A minibinder against a MarR family regulator from Brachybacterium

The surface covered by the binder on this MarR family transcriptional regulator runs along a long helix near the target's N terminus and extends onto neighbouring helices and loops. It mixes acidic and basic side chains with exposed nonpolar ones. The binder has 74 residues and meets this surface mainly through its first and third helices. All structures and outcomes described here are computed predictions, and none comes from a laboratory assay.

Target sequence: MLYRMMEAFDALVRTETELWNLVESDLRDAGAAGLGTLQSLRVLHRREGRGRVRDLCDELAITTGAASKLTDRLEGAGLIARAPHPEDRRSSLLQLTPEGEDVRVTGEERARALIGQVIEPEDAASLEAVLERIRTRISEAEPAS

Starting binder sequence: MSVLEEALERAKELFDDFVESQLESGSEDAEEAIETAKEYIEILEEIASDDGLSEEDKSDAAHPILHKLRFLLQ

The two are predicted to dock like this:
């Protein structure tokens, strides 16, 4: 009982991978864009046209370099466009194109339907609350810079 | 097929398309990106084939690398 924290950590890692595989397989079979693309577009969609590379870093837990290259590929695929920042001309806002929005909507509808078959609404709410508490404690444990 | 093996098979499929995309892009970083993806796949293959690791240990060891690879191959 006292060591269930390690078992919970193992379960979190395994379950995330299982969910990713499940959704990725469905998107592949449907000919839709991959889950990595979907999640990236969802981050930027939530920013309502004011997303930046840093938002991808923070929300996806990837490095700045990885987020920058991801941005280049999404732009090259026609899914996002860069716009000048109105107050800082050296930075860019990352905005979904109409095609990017269509890809996001289609992929999110499929992912929601599939995940909804394995996560009940009350379990989803409980899980979010637990994970938010853990994230807060992780932030408190990190050294000040 | 284990959870890691399934993820790895999908990544290898994406890698083939990724190589074509990188070579067509003409990006100066294409060779480096392809090599990085190869290195991640090789590490994941070594973890997957390690009979000394439990499935839980494989999953824990693989996950950080899987995470990076998933967004690299987009």
């Amino acid at each position: 009982m006292l060591y269930r924290m390690m078992e919970a950590f193992d379960a979190l890692v395994r379950t995330e991978t299982e969910l990713w595989n499940l959704v990725e397989s469905d998107l592949r079979d449907a000919g839709a864009a991959g889950l990595g693309t979907l999640q990236s577009l969802r981050v930027l969609h939530r920013r309502e046209g004011r997303g930046r590379v840093r938002d991808l870093c923070d929300e996806l837990a990837i490095t700045t370099g990885a987020a920058s290259k991801l941005t280049d590929r999404l732009e090259g695929a026609g899914l996002i466009a860069r716009a000048p920042h109105p107050e800082d001309r050296r930075s860019s806002l990352l905005q979904l194109t109409p095609e990017g929005e269509d890809v996001r909507v289609t992929g999110e509808e499929r992912a929601r339907a599939l995940i909804g078959q394995v996560i009940e609404p009350e379990d989803a709410a409980s899980l979010e609350a637990v994970l938010e508490r853990i994230r807060t404690r992780i932030s408190e444990a990190e050294p000040a810079s | 097929m284990s959870v890691l093996e399934e993820a790895l098979e999908r990544a290898k499929e994406l890698f083939d398309d990724f190589v074509e995309s990188q070579l067509e892009s003409g990006s100066e970083d294409a060779e480096e990106a392809i090599e990085t993806a190869k290195e991640y796949i090789e590490i994941l293959e070594e973890i997957a084939s390690d009979d000394g690791l439990s499935e839980e240990d494989k999953s824990d060891a693989a996950h950080p690398i899987l995470h990076k690879l998933r967004f690299l191959l987009q």

Each mutant is made from the best design so far and compared with it. Mutated positions always belong to the binder.

Mutant 1. The mutation is H to L at position 63, in the third helix, where histidine rests against target V13 and hydrogen-bonds to target E16. The modelled interface deteriorates sharply, and the mutant cannot be placed reliably on the target. Leucine could offer a nonpolar surface to V13 but cannot donate a hydrogen bond, so the loss of a partner for E16 is a likely cause.

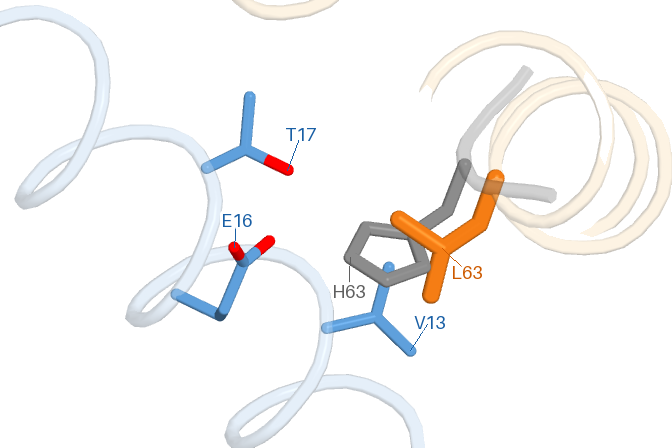
H to L at position 63 beside target V13, E16 and T17, with the old side chain gray, the new one orange and target residues blue. In every panel, a dashed line is a polar contact in that particular model; a bond that most other predictions lack is treated as absent in the text.

Mutant 2. R to Q at position 70 replaces a third-helix arginine that forms a salt bridge with target E16 and lies against target W20. A large deterioration of the modelled interface follows, leaving the binder's placement uncertain. Glutamine is polar but shorter and neutral, and probably cannot replace the charge pairing.

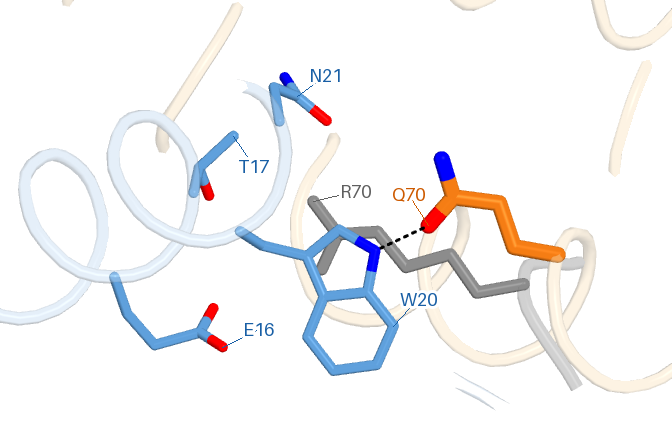
R to Q at position 70, with target E16, T17, W20 and N21.

Mutant 3. R to I at position 70 puts a branched hydrocarbon in place of the same arginine next to target E16 and W20. The modelled interface again deteriorates greatly, with no dependable binding arrangement. Since neither a neutral polar nor a nonpolar replacement serves, the site appears to need arginine's reach and positive charge.

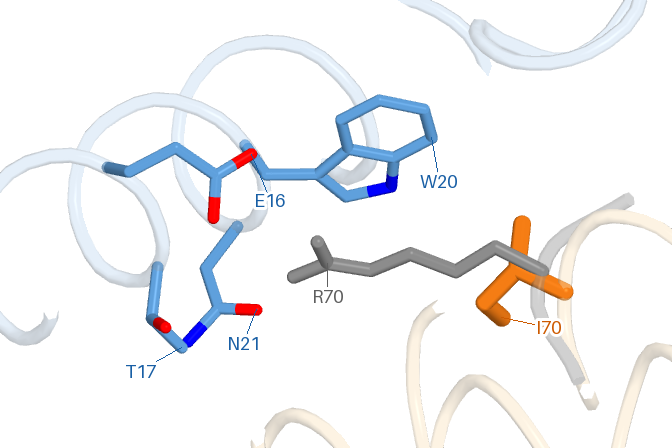
R to I at position 70, overlaid on the earlier design's pose, with target E16, T17, W20 and N21.

Mutant 4. The mutation E to V at position 55 alters a third-helix glutamate that only grazes target R14. The modelled interface is essentially unchanged, and the mutation is not kept. Valine makes no lasting contact with the target, and the glutamate's marginal contact seems to contribute little in this design.

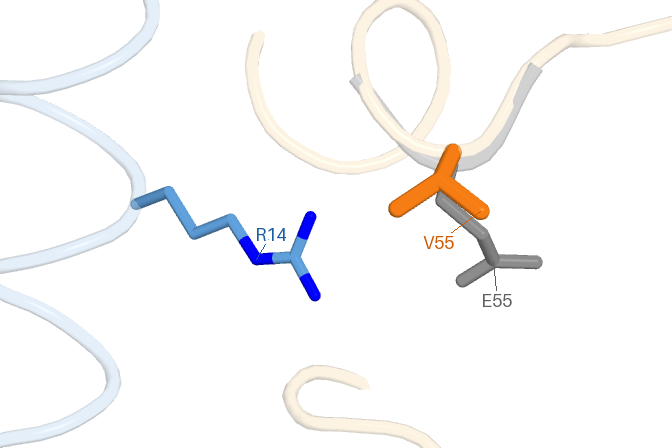
E to V at position 55, with target R14.

Mutant 5. E to Q at position 56 neutralizes a third-helix glutamate lying near the like charge of target D10. The modelled interface holds level, so the starting design stays. Glutamine touches D10 and hydrogen-bonds to its backbone. These contacts look favorable, and they do not explain why no gain results.

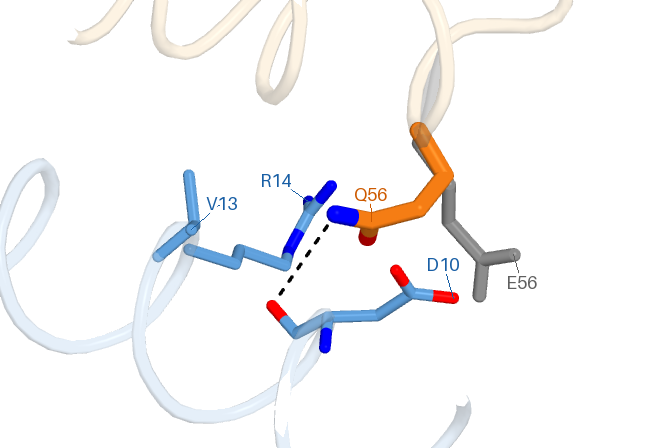
E to Q at position 56, with target D10, V13 and R14.

Mutant 6. In the first helix, E to D at position 6 shortens a side chain that leans on target N21. The modelled interface deteriorates. Aspartate scarcely reaches N21, while binder R10 turns toward target S25, giving up its salt bridge with target E24 and its packing against target R28. The charge at position 6 is the same, which points to length as the cause.

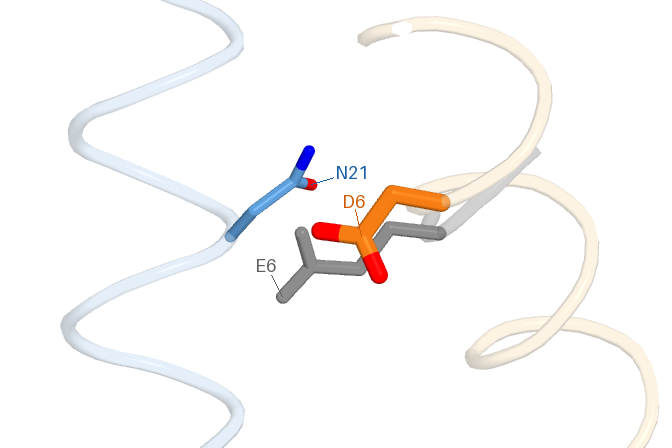
E to D at position 6, with target N21.

Mutant 7. F to L at position 71 changes a third-helix residue whose ring sits among target W20, G36, L60 and I62, and whose backbone hydrogen-bonds to target R73. The modelled interface deteriorates severely, and no trustworthy complex emerges. Leucine is hydrophobic too, but it is smaller and lacks a flat face, so it probably underfills this pocket.

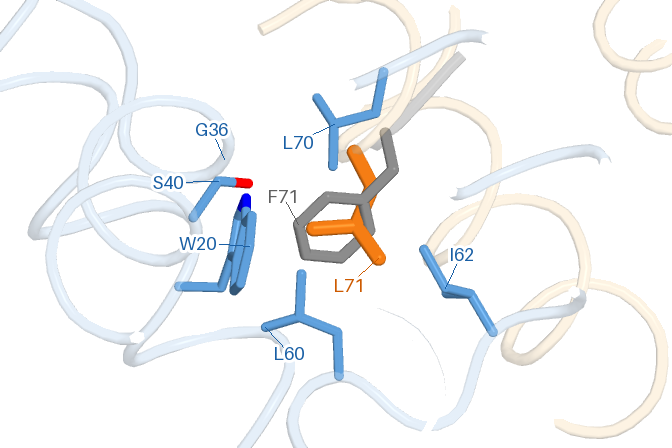
F to L at position 71, with target W20, G36, S40, L60, I62 and L70.

Mutant 8. The mutation is Q to R at position 74, the binder's last residue. The glutamine lies against target G36 and T37 and hydrogen-bonds to T37, including its backbone. The result is a steep deterioration of the modelled interface, with the binder's position left unresolved. An amide can both donate and accept hydrogen bonds, whereas arginine's longer side chain only donates and may not fit here.

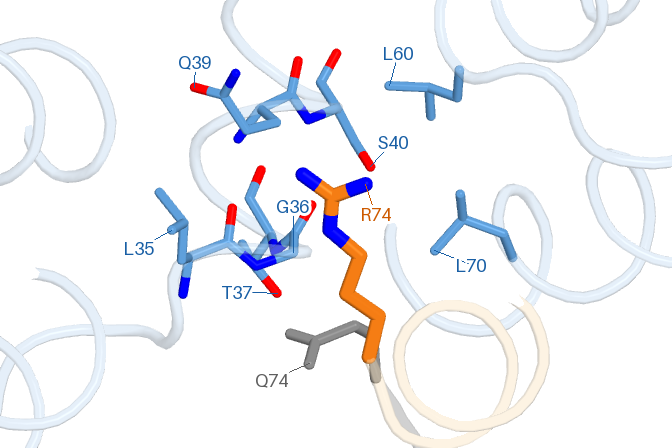
Q to R at position 74, overlaid on the earlier design's pose, with target residues including G36, T37, Q39 and S40.

Mutant 9. L to E at position 14 places an acid where a first-helix leucine lightly brushes target E24. The modelled interface deteriorates. The new glutamate sits close to E24, and binder R10 loses its contacts with target E24 and R28. Binder D17 gains a salt bridge with R28 and binder E56 touches target D10, but repulsion between the neighbouring acids probably outweighs these additions.

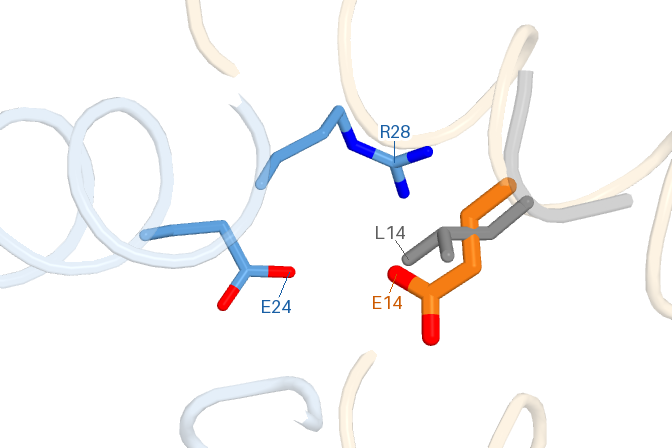
L to E at position 14, with target E24 and R28.

Mutant 10. With F to I at position 71, an aliphatic side chain replaces the ring held among target W20, G36, L60 and I62. Here the modelled interface deteriorates drastically, and the prediction settles on no reliable arrangement. Taken with the leucine mutant, this suggests that the pocket needs aromatic size and shape as well as hydrophobicity.

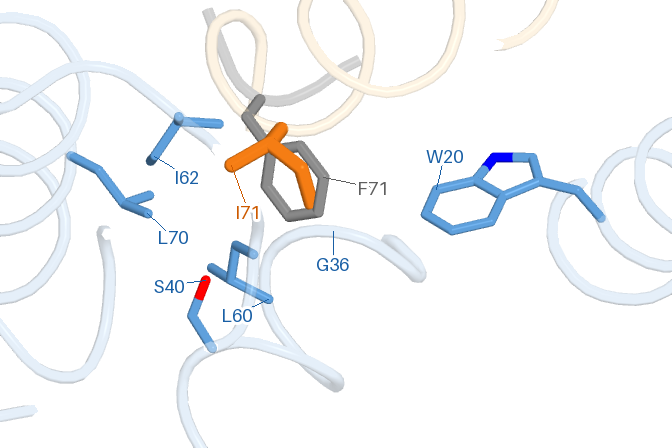
F to I at position 71, with target W20, G36, S40, L60, I62 and L70.

Mutant 11. R to K at position 10 exchanges one base for another in the first helix. The arginine lies along target E24 and R28, pairing with the former but bringing a like charge near the latter. The modelled interface deteriorates. Lysine only skims target S25, although salt bridges appear from binder D17 to R28 and from binder E32 to target K69. It probably keeps the drawback of a positive charge while losing arginine's useful contacts.

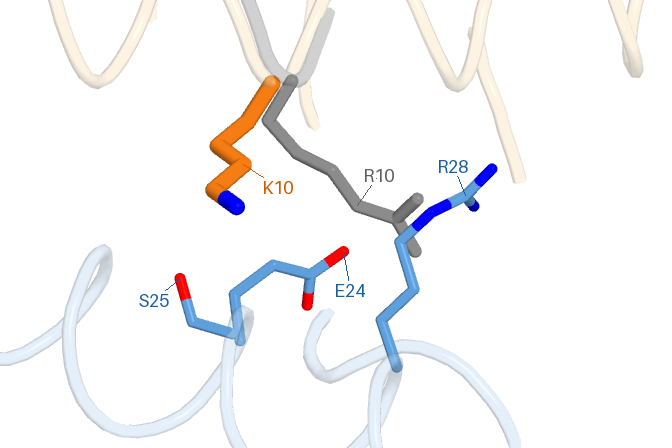
R to K at position 10, with target E24, S25 and R28.

Mutant 12. D to Y at position 29 replaces a second-helix aspartate that forms a salt bridge with target K69. The modelled interface deteriorates markedly. Tyrosine finds no persistent partner on the target. The lost charge pair is the simplest explanation, though the bulky ring could also disturb the binder locally.

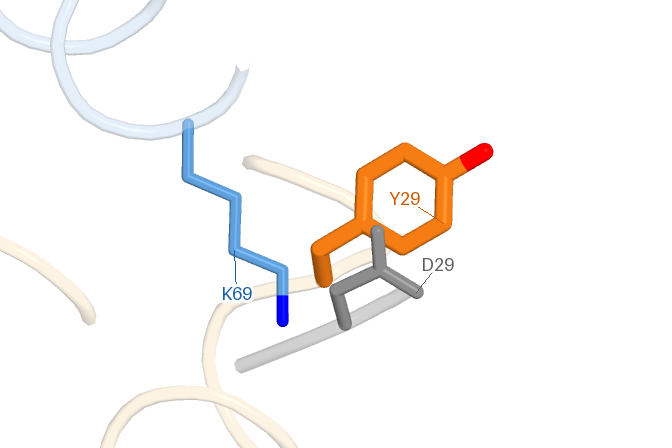
D to Y at position 29, with target K69.

Mutant 13. The mutation E to N at position 6 substitutes a short amide for the glutamate resting on target N21. Deterioration of the modelled interface follows. Asparagine makes only faint contact with N21, and binder R10 again trades its salt bridge with target E24 for a hydrogen bond to target S25. Charged and neutral replacements thus behave alike, which supports a need for reach.

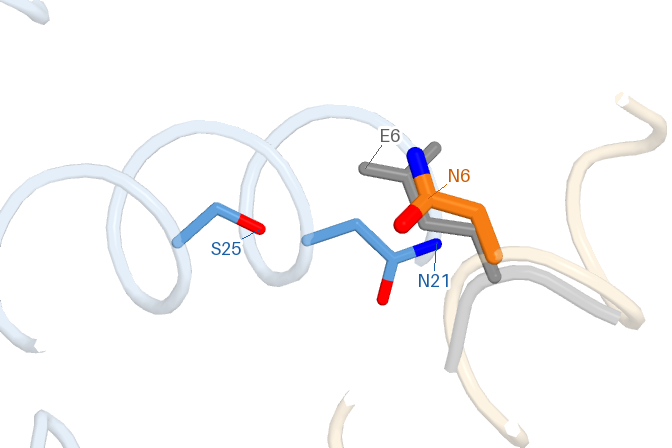
E to N at position 6, with target N21 and S25.

Mutant 14. Q to H at position 74 puts a ring in place of the terminal amide that touches target G36 and hydrogen-bonds to target T37. The modelled interface deteriorates by a wide margin. Histidine lies against target G34 and G36 without bonding to T37, and a new contact between binder D60 and target F9 does not compensate. As with arginine, the likely problem is a failure to reproduce glutamine's hydrogen-bond geometry.

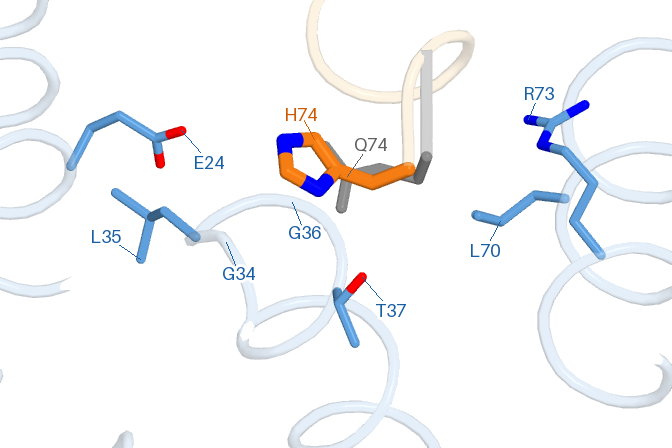
Q to H at position 74, with target residues including G34, G36, T37 and R73.

Mutant 15. L to A at position 72 trims a third-helix residue that meets target R73 through a backbone hydrogen bond. There is no appreciable change in the modelled interface, and the mutation is not retained. Alanine stays only loosely in touch with R73. Elsewhere, binder D17 pairs with target R28 and binder V3 and L14 add packing, while binder E6 leaves target N21 and binder R10 loses its salt bridge. These shifts may offset one another, and the leucine side chain appears dispensable.

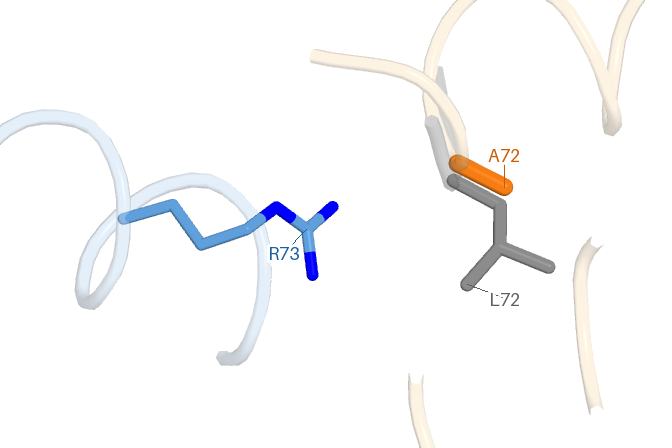
L to A at position 72, with target R73.

Mutant 16. R to L at position 10 puts a nonpolar residue in place of the arginine that pairs with target E24 and lies near target R28. The modelled interface improves greatly, and this mutant becomes the best design so far. Leucine nestles against target N21, E24 and S25, binder D17 forms a salt bridge with R28, and binder F18 meets target R73.  Unlike lysine, leucine removes the positive charge near R28 and fits closely against the helix, which probably explains the gain. The D17 salt bridge alone is an unlikely cause, since it also appears in mutants that do not improve.

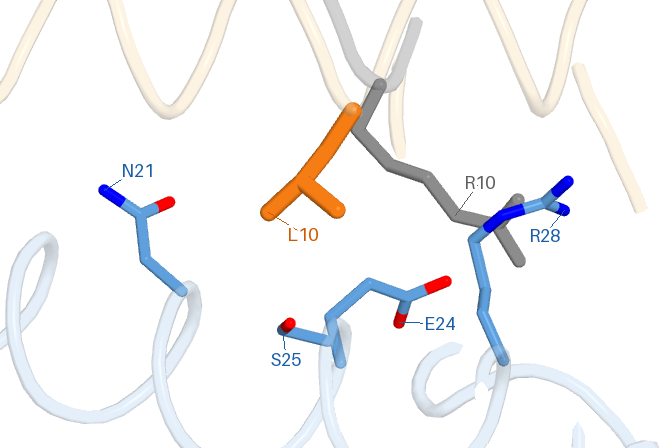
R to L at position 10, with target N21, E24, S25 and R28.

Mutant 17. On the design carrying L10, the mutation L to M at position 53 alters a loop residue with no regular contact with the target. The modelled interface stays much as it was, and methionine is not adopted. It too remains clear of the target, as might be expected for a conservative exchange away from the interface.

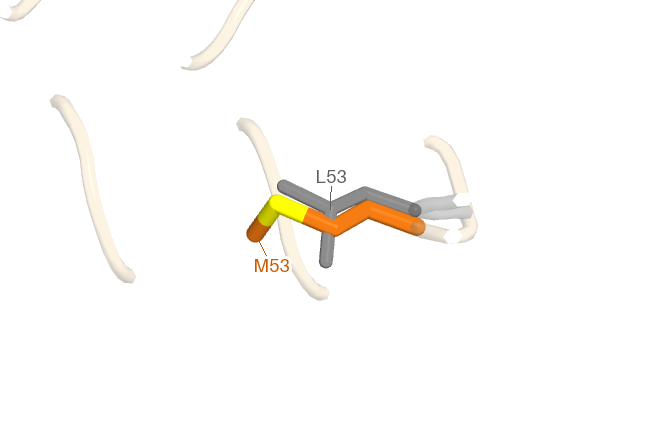
L to M at position 53, with no target residue close enough to be drawn.

Mutant 18. H to L at position 63 is now made with L10 present. In this design the histidine touches target V13 and E16 and hydrogen-bonds to E16. The modelled interface deteriorates, though less than when this mutation is made in the starting design. Leucine keeps only the V13 contact, and binder F18 loses touch with target R73. L10 may cushion the loss, but both comparisons suggest that E16 needs a polar partner here.

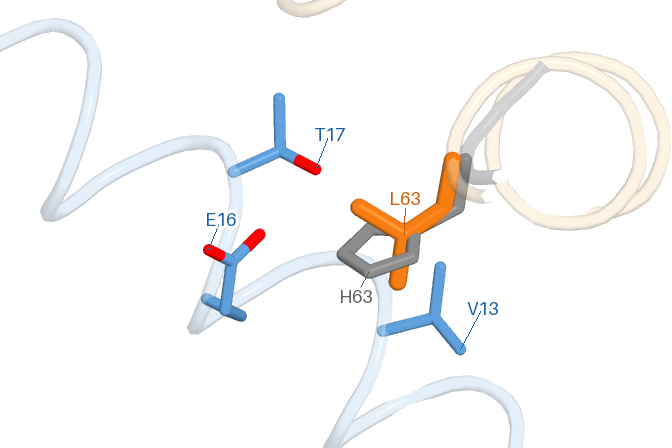
H to L at position 63 in the design carrying L10, with target V13, E16 and T17.

Mutant 19. S to L at position 59 enlarges a third-helix serine that just reaches target V13 and R14. The modelled interface improves, and the mutation is carried forward alongside L10. Leucine rests against target R14 and T17. It probably fills space that serine leaves open, covering the hydrocarbon stem of the arginine and the methyl group of the threonine.

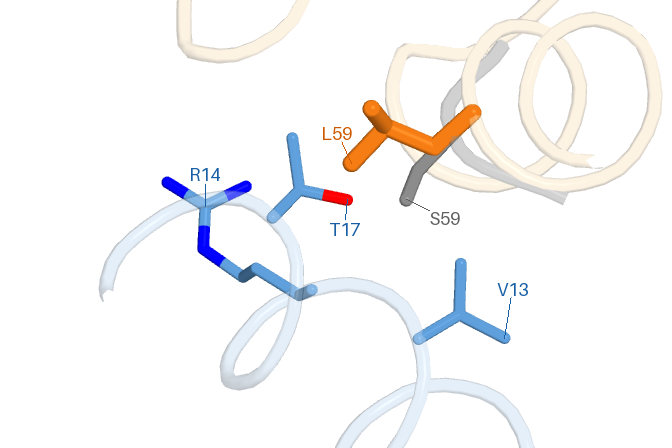
S to L at position 59, with target V13, R14 and T17.

The best design overall carries R to L at position 10 and S to L at position 59. Its modelled interface is greatly improved over the start and is predicted with confidence.

Final binder sequence: MSVLEEALELAKELFDDFVESQLESGSEDAEEAIETAKEYIEILEEIASDDGLSEEDKLDAAHPILHKLRFLLQ

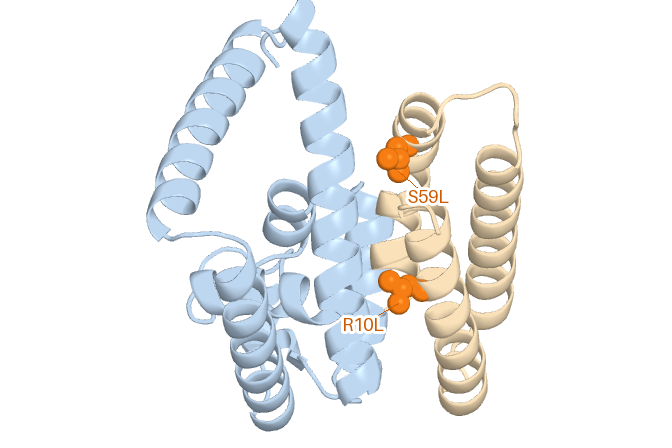
The final complex, with the target pale blue, the binder pale orange and the side chains that differ from the start as orange spheres.

For this target, the predictions favor a firm anchor in the binder's third helix and tail. Position 71 needs a large ring like phenylalanine's for the pocket formed by target W20, G36, L60 and I62. Target E16 is best met by histidine at 63 and arginine at 70, and target T37 by glutamine at 74. Aspartate at 29 supplies the preferred partner for target K69.

Along the target's long helix, the predictions favor leucines at binder positions 10 and 59, where even polar and charged target residues offer surface for packing, and a side chain as long as glutamate at 6. Acidic binder E13 and D17 pair with target R28 in the final design, although neither is tested by mutation. Positions 53, 55, 56 and 72 tolerate the changes tried without benefiting from them.

The changes to avoid, according to these predictions, are a positive charge at 10 near target R28, an acid at 14 beside target E24, a shorter residue at 6, smaller aliphatic residues at 71, and replacements that give up the polar contacts of 29, 63, 70 or 74.